Interviewer: The target is a type II toxin-antitoxin system RelE/ParE family toxin from Pseudomonadota.

Target sequence: MIGFTARAARQLQDLRQHFEYLERNEALKGLITAIGEAIEIIETQPGNGHPFPRPYPQLARAGRLWVKAGRYWVGYRLSRPPVIVAVFYDQADIPGHL

Starting binder: MKKSLEAVKKTLEKIAKRFGVDPSILEKAFEEFIEALENGKDLKKAKKKVIEKAKKSGDPNLWIAVSFAADIIAIAYQNQ

Computed backbone of the complex, before any changes:
């Protein structure tokens, strides 16, 4: 069973609250779908993540892998079980850090 | 009404499985939300309440699972 760090959970809540405040229901549904897809990929293929999110090689870090799902990059540690440690939106400046 | 409740329970089960949360815990957390839905009440307040309770649990998985479930259900039924 995959876990979330408190920081990753807060990043998700910030994204949810942003889309909720702007009444962007399709974006909110897209976030929910993307996180579900990311969880499935990480659980079934945990070693196949990218070493950095492709547009941002400066985010490379030992022990951290990334999957892209929808418009999101999801960072995780390859532990047992894997733990999601970061989430950010690929094409907007909605998250304060990328 | 029976269709709406069945759809809500199916959504809760799907989210619980995805996030590794016991479905019965999620269903219990949503009891007041379901009452608000059945009575045609303001789901915005019910959603805020269930999410805040989940945040206070200290379990990040529960907090996200409850939040996503509440989002899906509110979007589907907010104008019904």
């Amino acid at each position: 069973m995959i876990g979330f760090t408190a920081r990753a959970a807060r990043q998700l809540q910030d994204l949810r609250q942003h889309f909720e405040y702007l009444e962007r229901n399709e974006a909110l549904k897209g976030l929910i779908t993307a996180i579900g897809e990311a969880i499935e990929i990480i659980e079934t293929q945990p070693g196949n993540g990218h070493p950095f999110p492709r547009p941002y090689p400066q985010l490379a870090r030992a022990g951290r892998l990334w999957v892209k799902a929808g418009r999101y990059w999801v960072g995780y540690r390859l532990s047992r079980p894997p733990v999601i440690v970061a989430v950010f939106y690929d094409q907007a400046d909605i998250p304060g850090h990328l | 009404m029976k269709k709406s409740l069945e759809a809500v329970k199916k959504t809760l089960e799907k989210i619980a499985k995805r996030f590794g949360v016991d479905p019965s815990i999620l269903e219990k957390a949503f009891e007041e939300f379901i009452e608000a839905l059945e009575n045609g009440k303001d789901l915005k307040k019910a959603k805020k309440k269930v999410i805040e309770k989940a945040k206070k649990s200290g379990d990040p998985n529960l907090w996200i699972a409850v939040s996503f479930a509440a989002d899906i259900i509110a979007i589907a039924y907010q104008n019904q």

Designer: All structures and outcomes here are computed, with each effect drawn from comparing predicted complexes rather than from measurement.

Interviewer: How would you tag V8I/R18N/F19L/P60Q against the starting binder: better, worse or tie?

Designer: Better, by prediction, so it becomes the template. In binder helix 1, Leu19 keeps the old phenylalanine's contact with target Phe4 and trades Ile35 and Ile39 for Ile32. Asn18 lies against target Gly36, as arginine did, and Ile8 makes no steady contact. In helix 4, Gln60 only grazes the target where proline leaned on its Phe4. Leucine may fit the hydrophobic patch more comfortably, but no mutation is isolated.

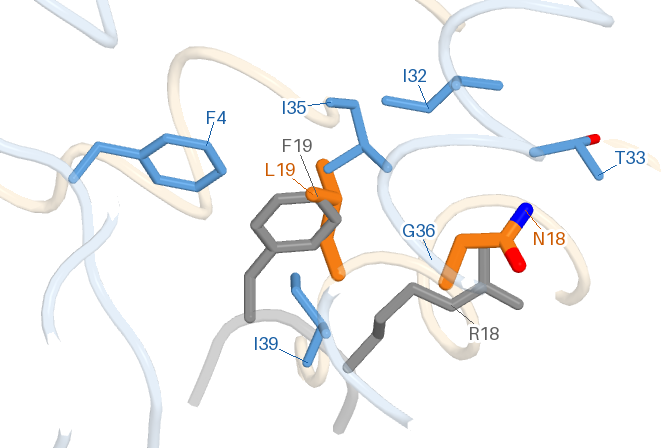
F19L and R18N near target Phe4, Ile32 and Gly36, with old side chains gray, new ones orange and target residues blue. Each close-up shows one of several predicted models, with close polar atoms joined by dashes; a bond that most other predictions lack is treated as absent in the text.

Interviewer: Is binding lost with K14L/F68D/I72N?

Designer: Yes, predicted binding declines sharply, and the mutant has no reliable placement. Binder Lys14 only brushed the target, but in helix 4, Phe68 sat among target Leu12, Arg16, Leu28, Leu31 and Ile32, with Ile72 against Leu28 and Lys29. Burying aspartate and asparagine on that largely greasy surface is probably costly.

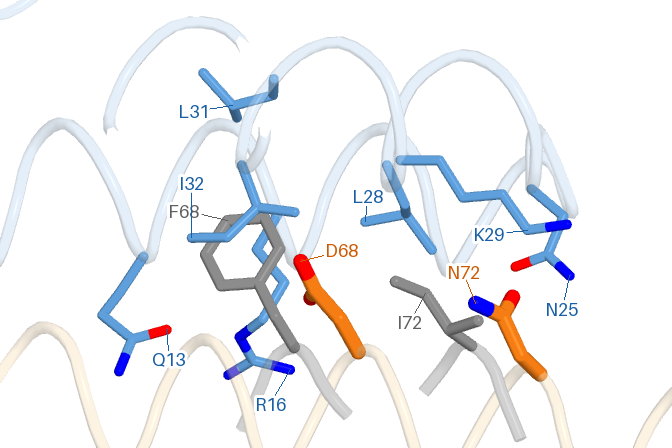
F68D and I72N overlaid on the template's pose, near target Leu28, Lys29 and Ile32.

Interviewer: Would I15V/Q60D/S67V hurt the binder's grip?

Designer: Yes, it is predicted to weaken greatly, leaving the pose uncertain. Valine shortens binder residue 15, which touched target Ile32, and at 67 it cannot make serine's hydrogen bond to target Gln13. Asp60 brings a charge near target Phe4 and Ala9. Any of these could contribute.

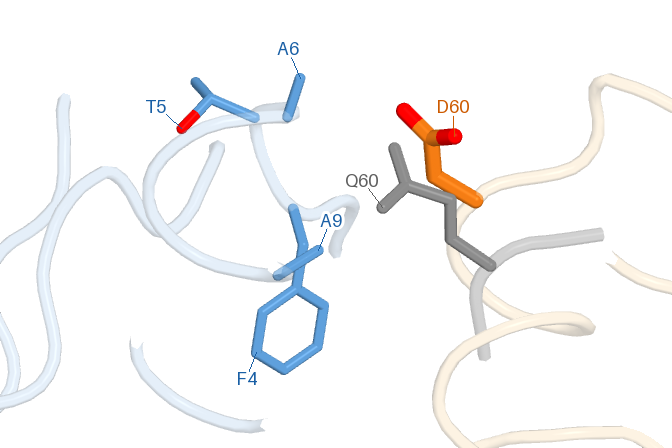
Q60D beside target Phe4, Thr5, Ala6 and Ala9.

Interviewer: Briefly, how does L19I/G20N/F68P/I72P fare against the template?

Designer: Far worse in the model, with no dependable complex. The prolines replace the binder's hydrophobic Phe68 and Ile72 and, lacking backbone amide hydrogens, probably disrupt helix 4. That obscures any effect of Ile19, or of Asn20 in the following loop.

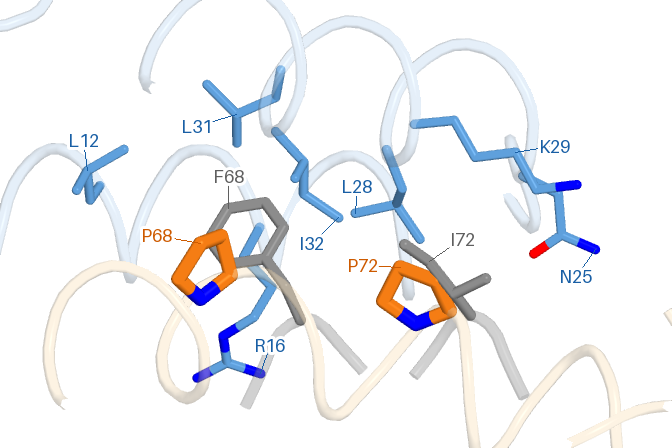
F68P and I72P near target Leu12, Leu28 and Ile32.

Interviewer: Does binding rise after S4L/A29V/N39K?

Designer: Yes, predicted binding rises, and this is the new template. These positions, in binder helices 1 and 2, make no steady target contact before or after. Elsewhere, binder Asn18 shifts from target Gly36 to Ile39, Gln60 settles against target Ala9, and Leu19 leaves target Ile32. The contacts don't clearly explain the gain; the binder's own fold may be involved.

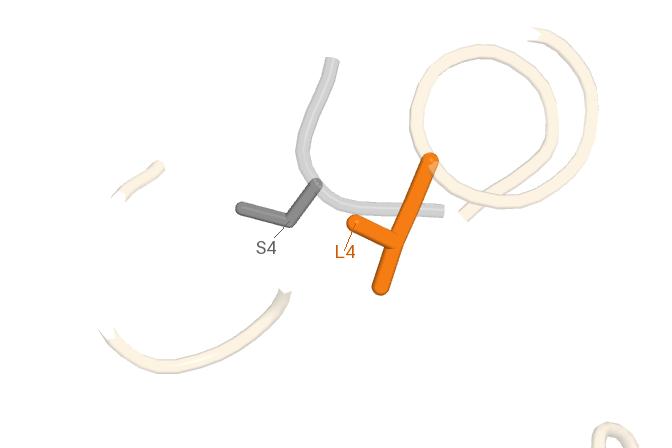
S4L, with no target residue close enough to draw.

Interviewer: I need a binder at least as good as the template. Does N18T/K44E/Q60L/Q78E clear that bar?

Designer: No, it is predicted to fall far short. In binder helix 3, Glu44 puts a negative charge near target Glu20, a plausible repulsion. Thr18 moves from target Ile39 to Ile32, Leu60 keeps target Ala9 but loses Ala6, and Glu78 loses a faint touch on target Asn25. Binder Ile15 and Phe68 also shed hydrophobic contacts, so the cost may be shared.

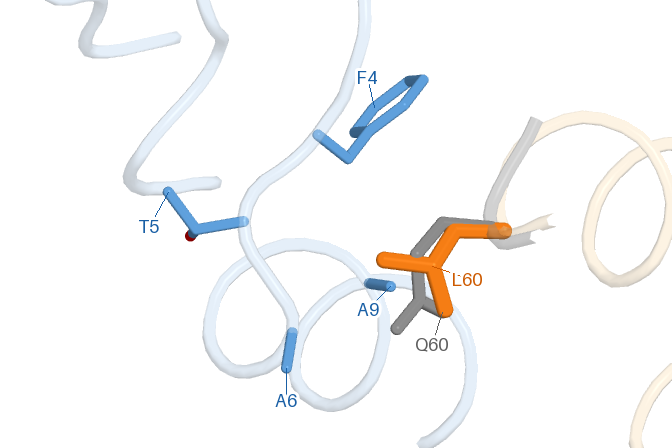
Q60L beside target Phe4, Ala6 and Ala9.

Interviewer: Better, worse or tie for S67K/F68S/D71E?

Designer: Much worse, as computed, with no clear docking position. All three lie in binder helix 4, where the originals contact target Arg16. Lysine brings a like charge to that arginine, and serine is too small and polar to replace the Phe68 ring. Glutamate could preserve Asp71's salt bridge to it, so seems the mildest change.

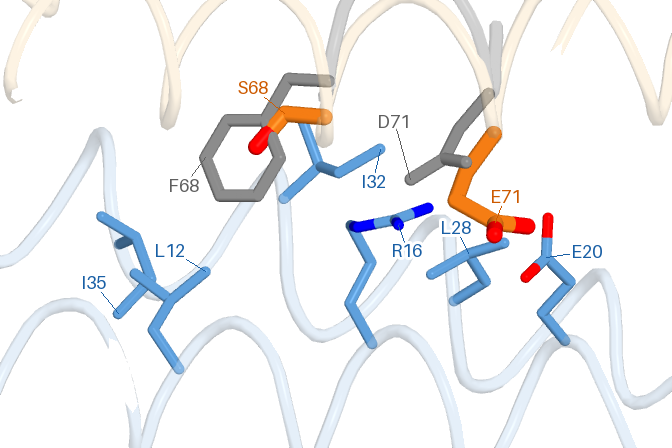
S67K/F68S/D71E's changes at 68 and 71 overlaid on the template's pose, near target Leu12, Arg16 and Glu20.

Interviewer: Does N61Q/F68Y/D71N lose binding?

Designer: Yes, heavily, by prediction, and the pose is unresolved. Binder Asn61 hydrogen-bonded to the backbone of target Ile2, a geometry the longer glutamine may miss. Tyr68 adds a hydroxyl to a hydrophobic site, and Asn71 gives up the charge that paired with target Arg16. Each looks conservative yet alters something specific.

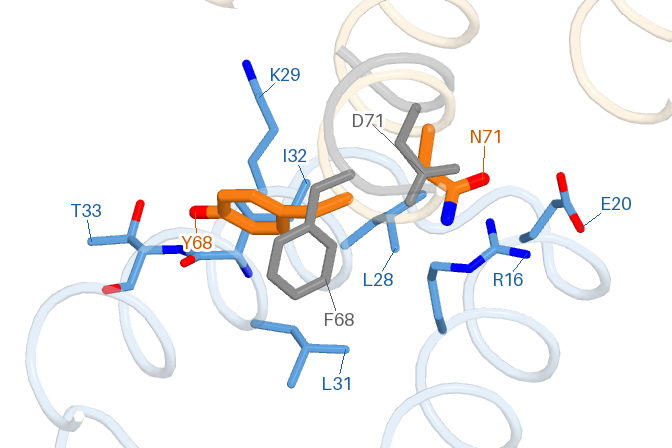
F68Y and D71N overlaid on the template's pose, near target Arg16, Leu28 and Ile32.

Interviewer: Would L19M/K47M/Q60D/W63F loosen the grip?

Designer: Yes, severely in the model, which cannot place the binder reliably. Met47, in helix 3, removes lysine's salt bridge to target Glu20, and Asp60 sets a charge beside target Ala6 and Ala9. Met19 and Phe63 stay hydrophobic where their predecessors met target Phe4 and Ala9, respectively, so I suspect the charge changes more.

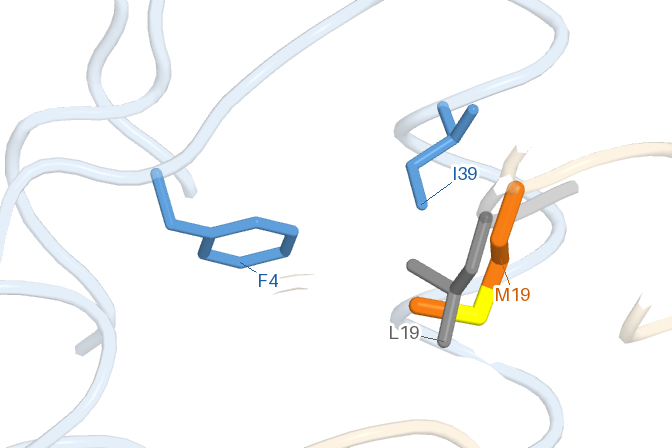
L19M overlaid on the template's pose, near target Phe4 and Ile39.

Interviewer: How does N18E/K47Y/D71W compare?

Designer: It is predicted to fare far worse, with no trustworthy pose. The binder loses both Lys47's salt bridge to target Glu20 and Asp71's to target Arg16, and bulky aromatics may crowd that charged patch. Glu18 also adds charge by target Ile39.

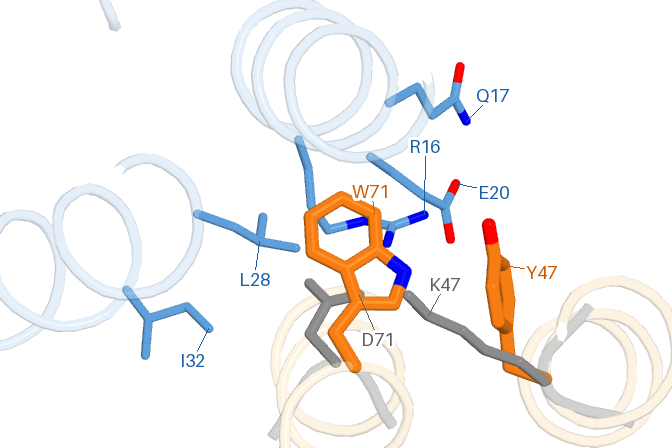
D71W and K47Y overlaid on the template's pose, near target Arg16, Glu20 and Leu28.

Interviewer: Determine whether binding rises after K14S/L19N/D71N/I72L.

Designer: No, predicted binding falls steeply and the placement is unclear. In this template, binder Lys14 pairs with target Glu40, so that salt bridge goes along with Asp71's. Asn19 offers a polar group to target Phe4, and Leu72 reshapes the side chain facing target Ile32. Blame can't be apportioned.

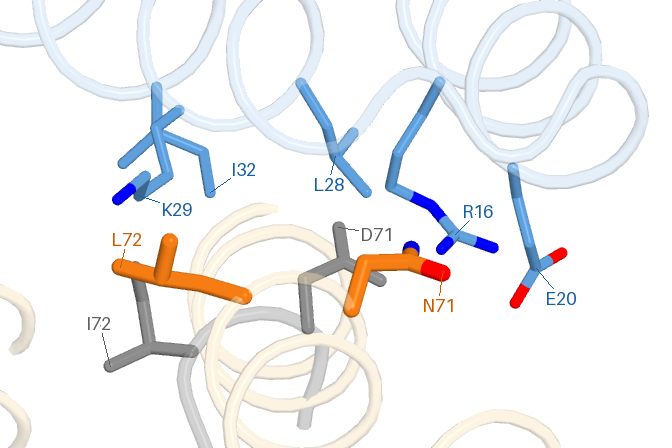
D71N and I72L overlaid on the template's pose, near target Arg16, Leu28 and Ile32.

Interviewer: Is E52A/Q60N/W63F/S67A at least as good as the template?

Designer: Yes, it roughly matches it in the prediction, though the template stays. Binder Phe63 covers target Ala9 and Gln13 as tryptophan did. Ala67 still touches target Arg16 but drops the hydrogen bond to Gln13, while Asn60 gains one to the backbone of target Phe4. Residue 52 makes no steady contact either way. Serine's bond seems dispensable, unless the new one compensates.

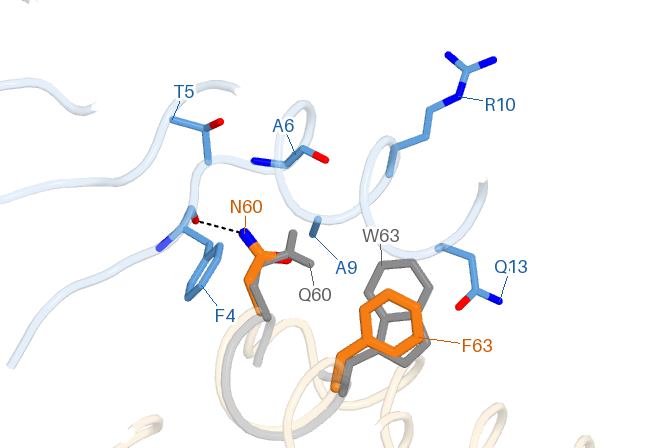
Q60N and W63F near target Phe4, Ala9 and Gln13.

Interviewer: Which tag fits L19D/W63Y/I64E/F68Y: better, worse or tie?

Designer: Worse, by a large predicted margin, with no settled complex. Binder Leu19 met target Phe4, and Ile64 nestled against target Phe4, Ala9 and Leu12. Carboxylates there would shed water without an obvious partner, which probably matters more than the tyrosines at 63 and 68.

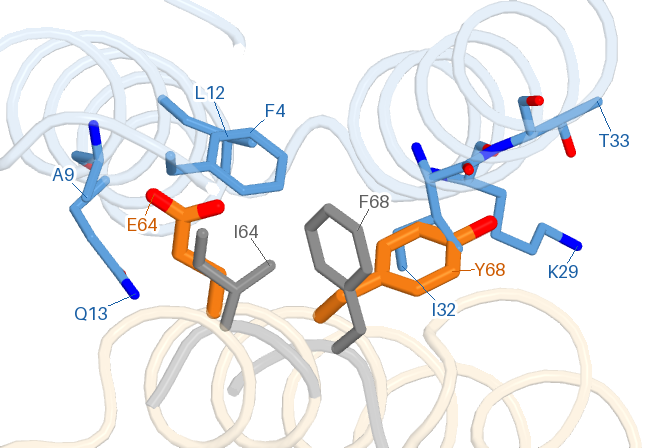
F68Y and I64E overlaid on the template's pose, near target Phe4, Leu12 and Ile32.

Interviewer: Is binding lost with Q60L/F68L/D71Q?

Designer: Yes, the computed decline is large. Binder Leu68 retains only target Ile32, where phenylalanine also reached Leu12, Arg16 and Ile35. Gln71 touches target Glu20 and Leu28 but forms no salt bridge, and Leu60 loses target Ala9. This suggests that position 68 needs size as well as hydrophobicity, though the lost charge may matter too.

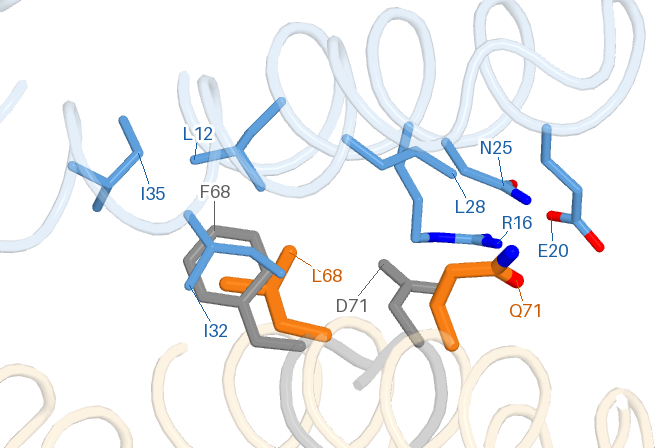
D71Q and F68L near target Arg16, Glu20, Leu28 and Ile32.

Interviewer: Would K44R/K47V/I51T/Q60R hurt the grip?

Designer: Yes, it is expected to weaken. The three helix 3 replacements make no steady target contact, so Lys47's bridge to target Glu20 disappears. Binder Arg60 gains a hydrogen bond to the backbone of target Phe4, apparently too little to compensate, and Phe68 slips off target Ile35.

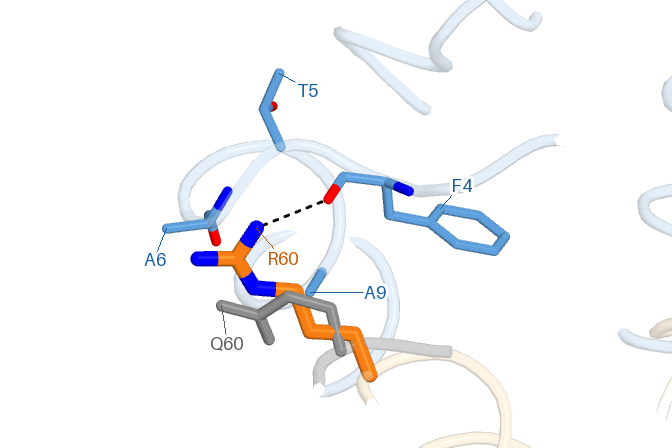
Q60R beside target Phe4, Thr5 and Ala6.

Interviewer: How does L19R/K55R/F68R fare?

Designer: Far worse, by prediction, with no credible pose. Arginines replace the binder's hydrophobic side chains facing target Phe4 and Leu12, and Arg68 may also repel target Arg16. Residue 55, in helix 3, had no steady contact and likely matters less.

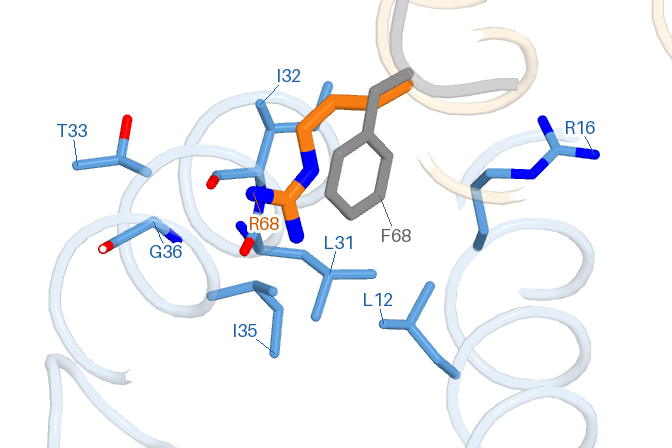
F68R overlaid on the template's pose, near target Leu12, Arg16 and Ile32.

Interviewer: Which design comes out best overall?

Designer: The template carrying V8I/R18N/F19L/P60Q and S4L/A29V/N39K. It is predicted to bind far better than the start, with a confidently modelled interface.

Final binder: MKKLLEAIKKTLEKIAKNLGVDPSILEKVFEEFIEALEKGKDLKKAKKKVIEKAKKSGDQNLWIAVSFAADIIAIAYQNQ

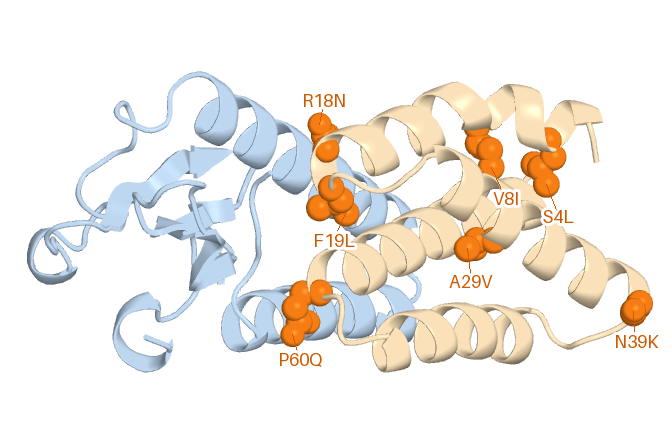
The whole final complex, with the target pale blue, the binder pale orange and side chains that differ from the start as orange spheres.

Interviewer: What does this target want from a binder?

Designer: The predictions favor an intact helix 4 presenting Ile64, Phe68 and Ile72 to target Phe4, Leu12, Ile32 and Ile35, with hydrophobic Ile15 and Leu19 alongside. Every mutant replacing Phe68 fares far worse, although each carries other mutations. Around that core, they favor binder Asp71 opposite target Arg16, Lys47 opposite target Glu20, Lys14 opposite target Glu40, and Asn61 bonding to the target backbone.

There appears to be latitude for glutamine or asparagine at binder position 60, tryptophan or phenylalanine at 63, and serine or alanine at 67. The predictions argue against charged or polar groups in the hydrophobic core, prolines in the middle of helix 4, added negative charge near target Glu20, and giving up the salt bridges.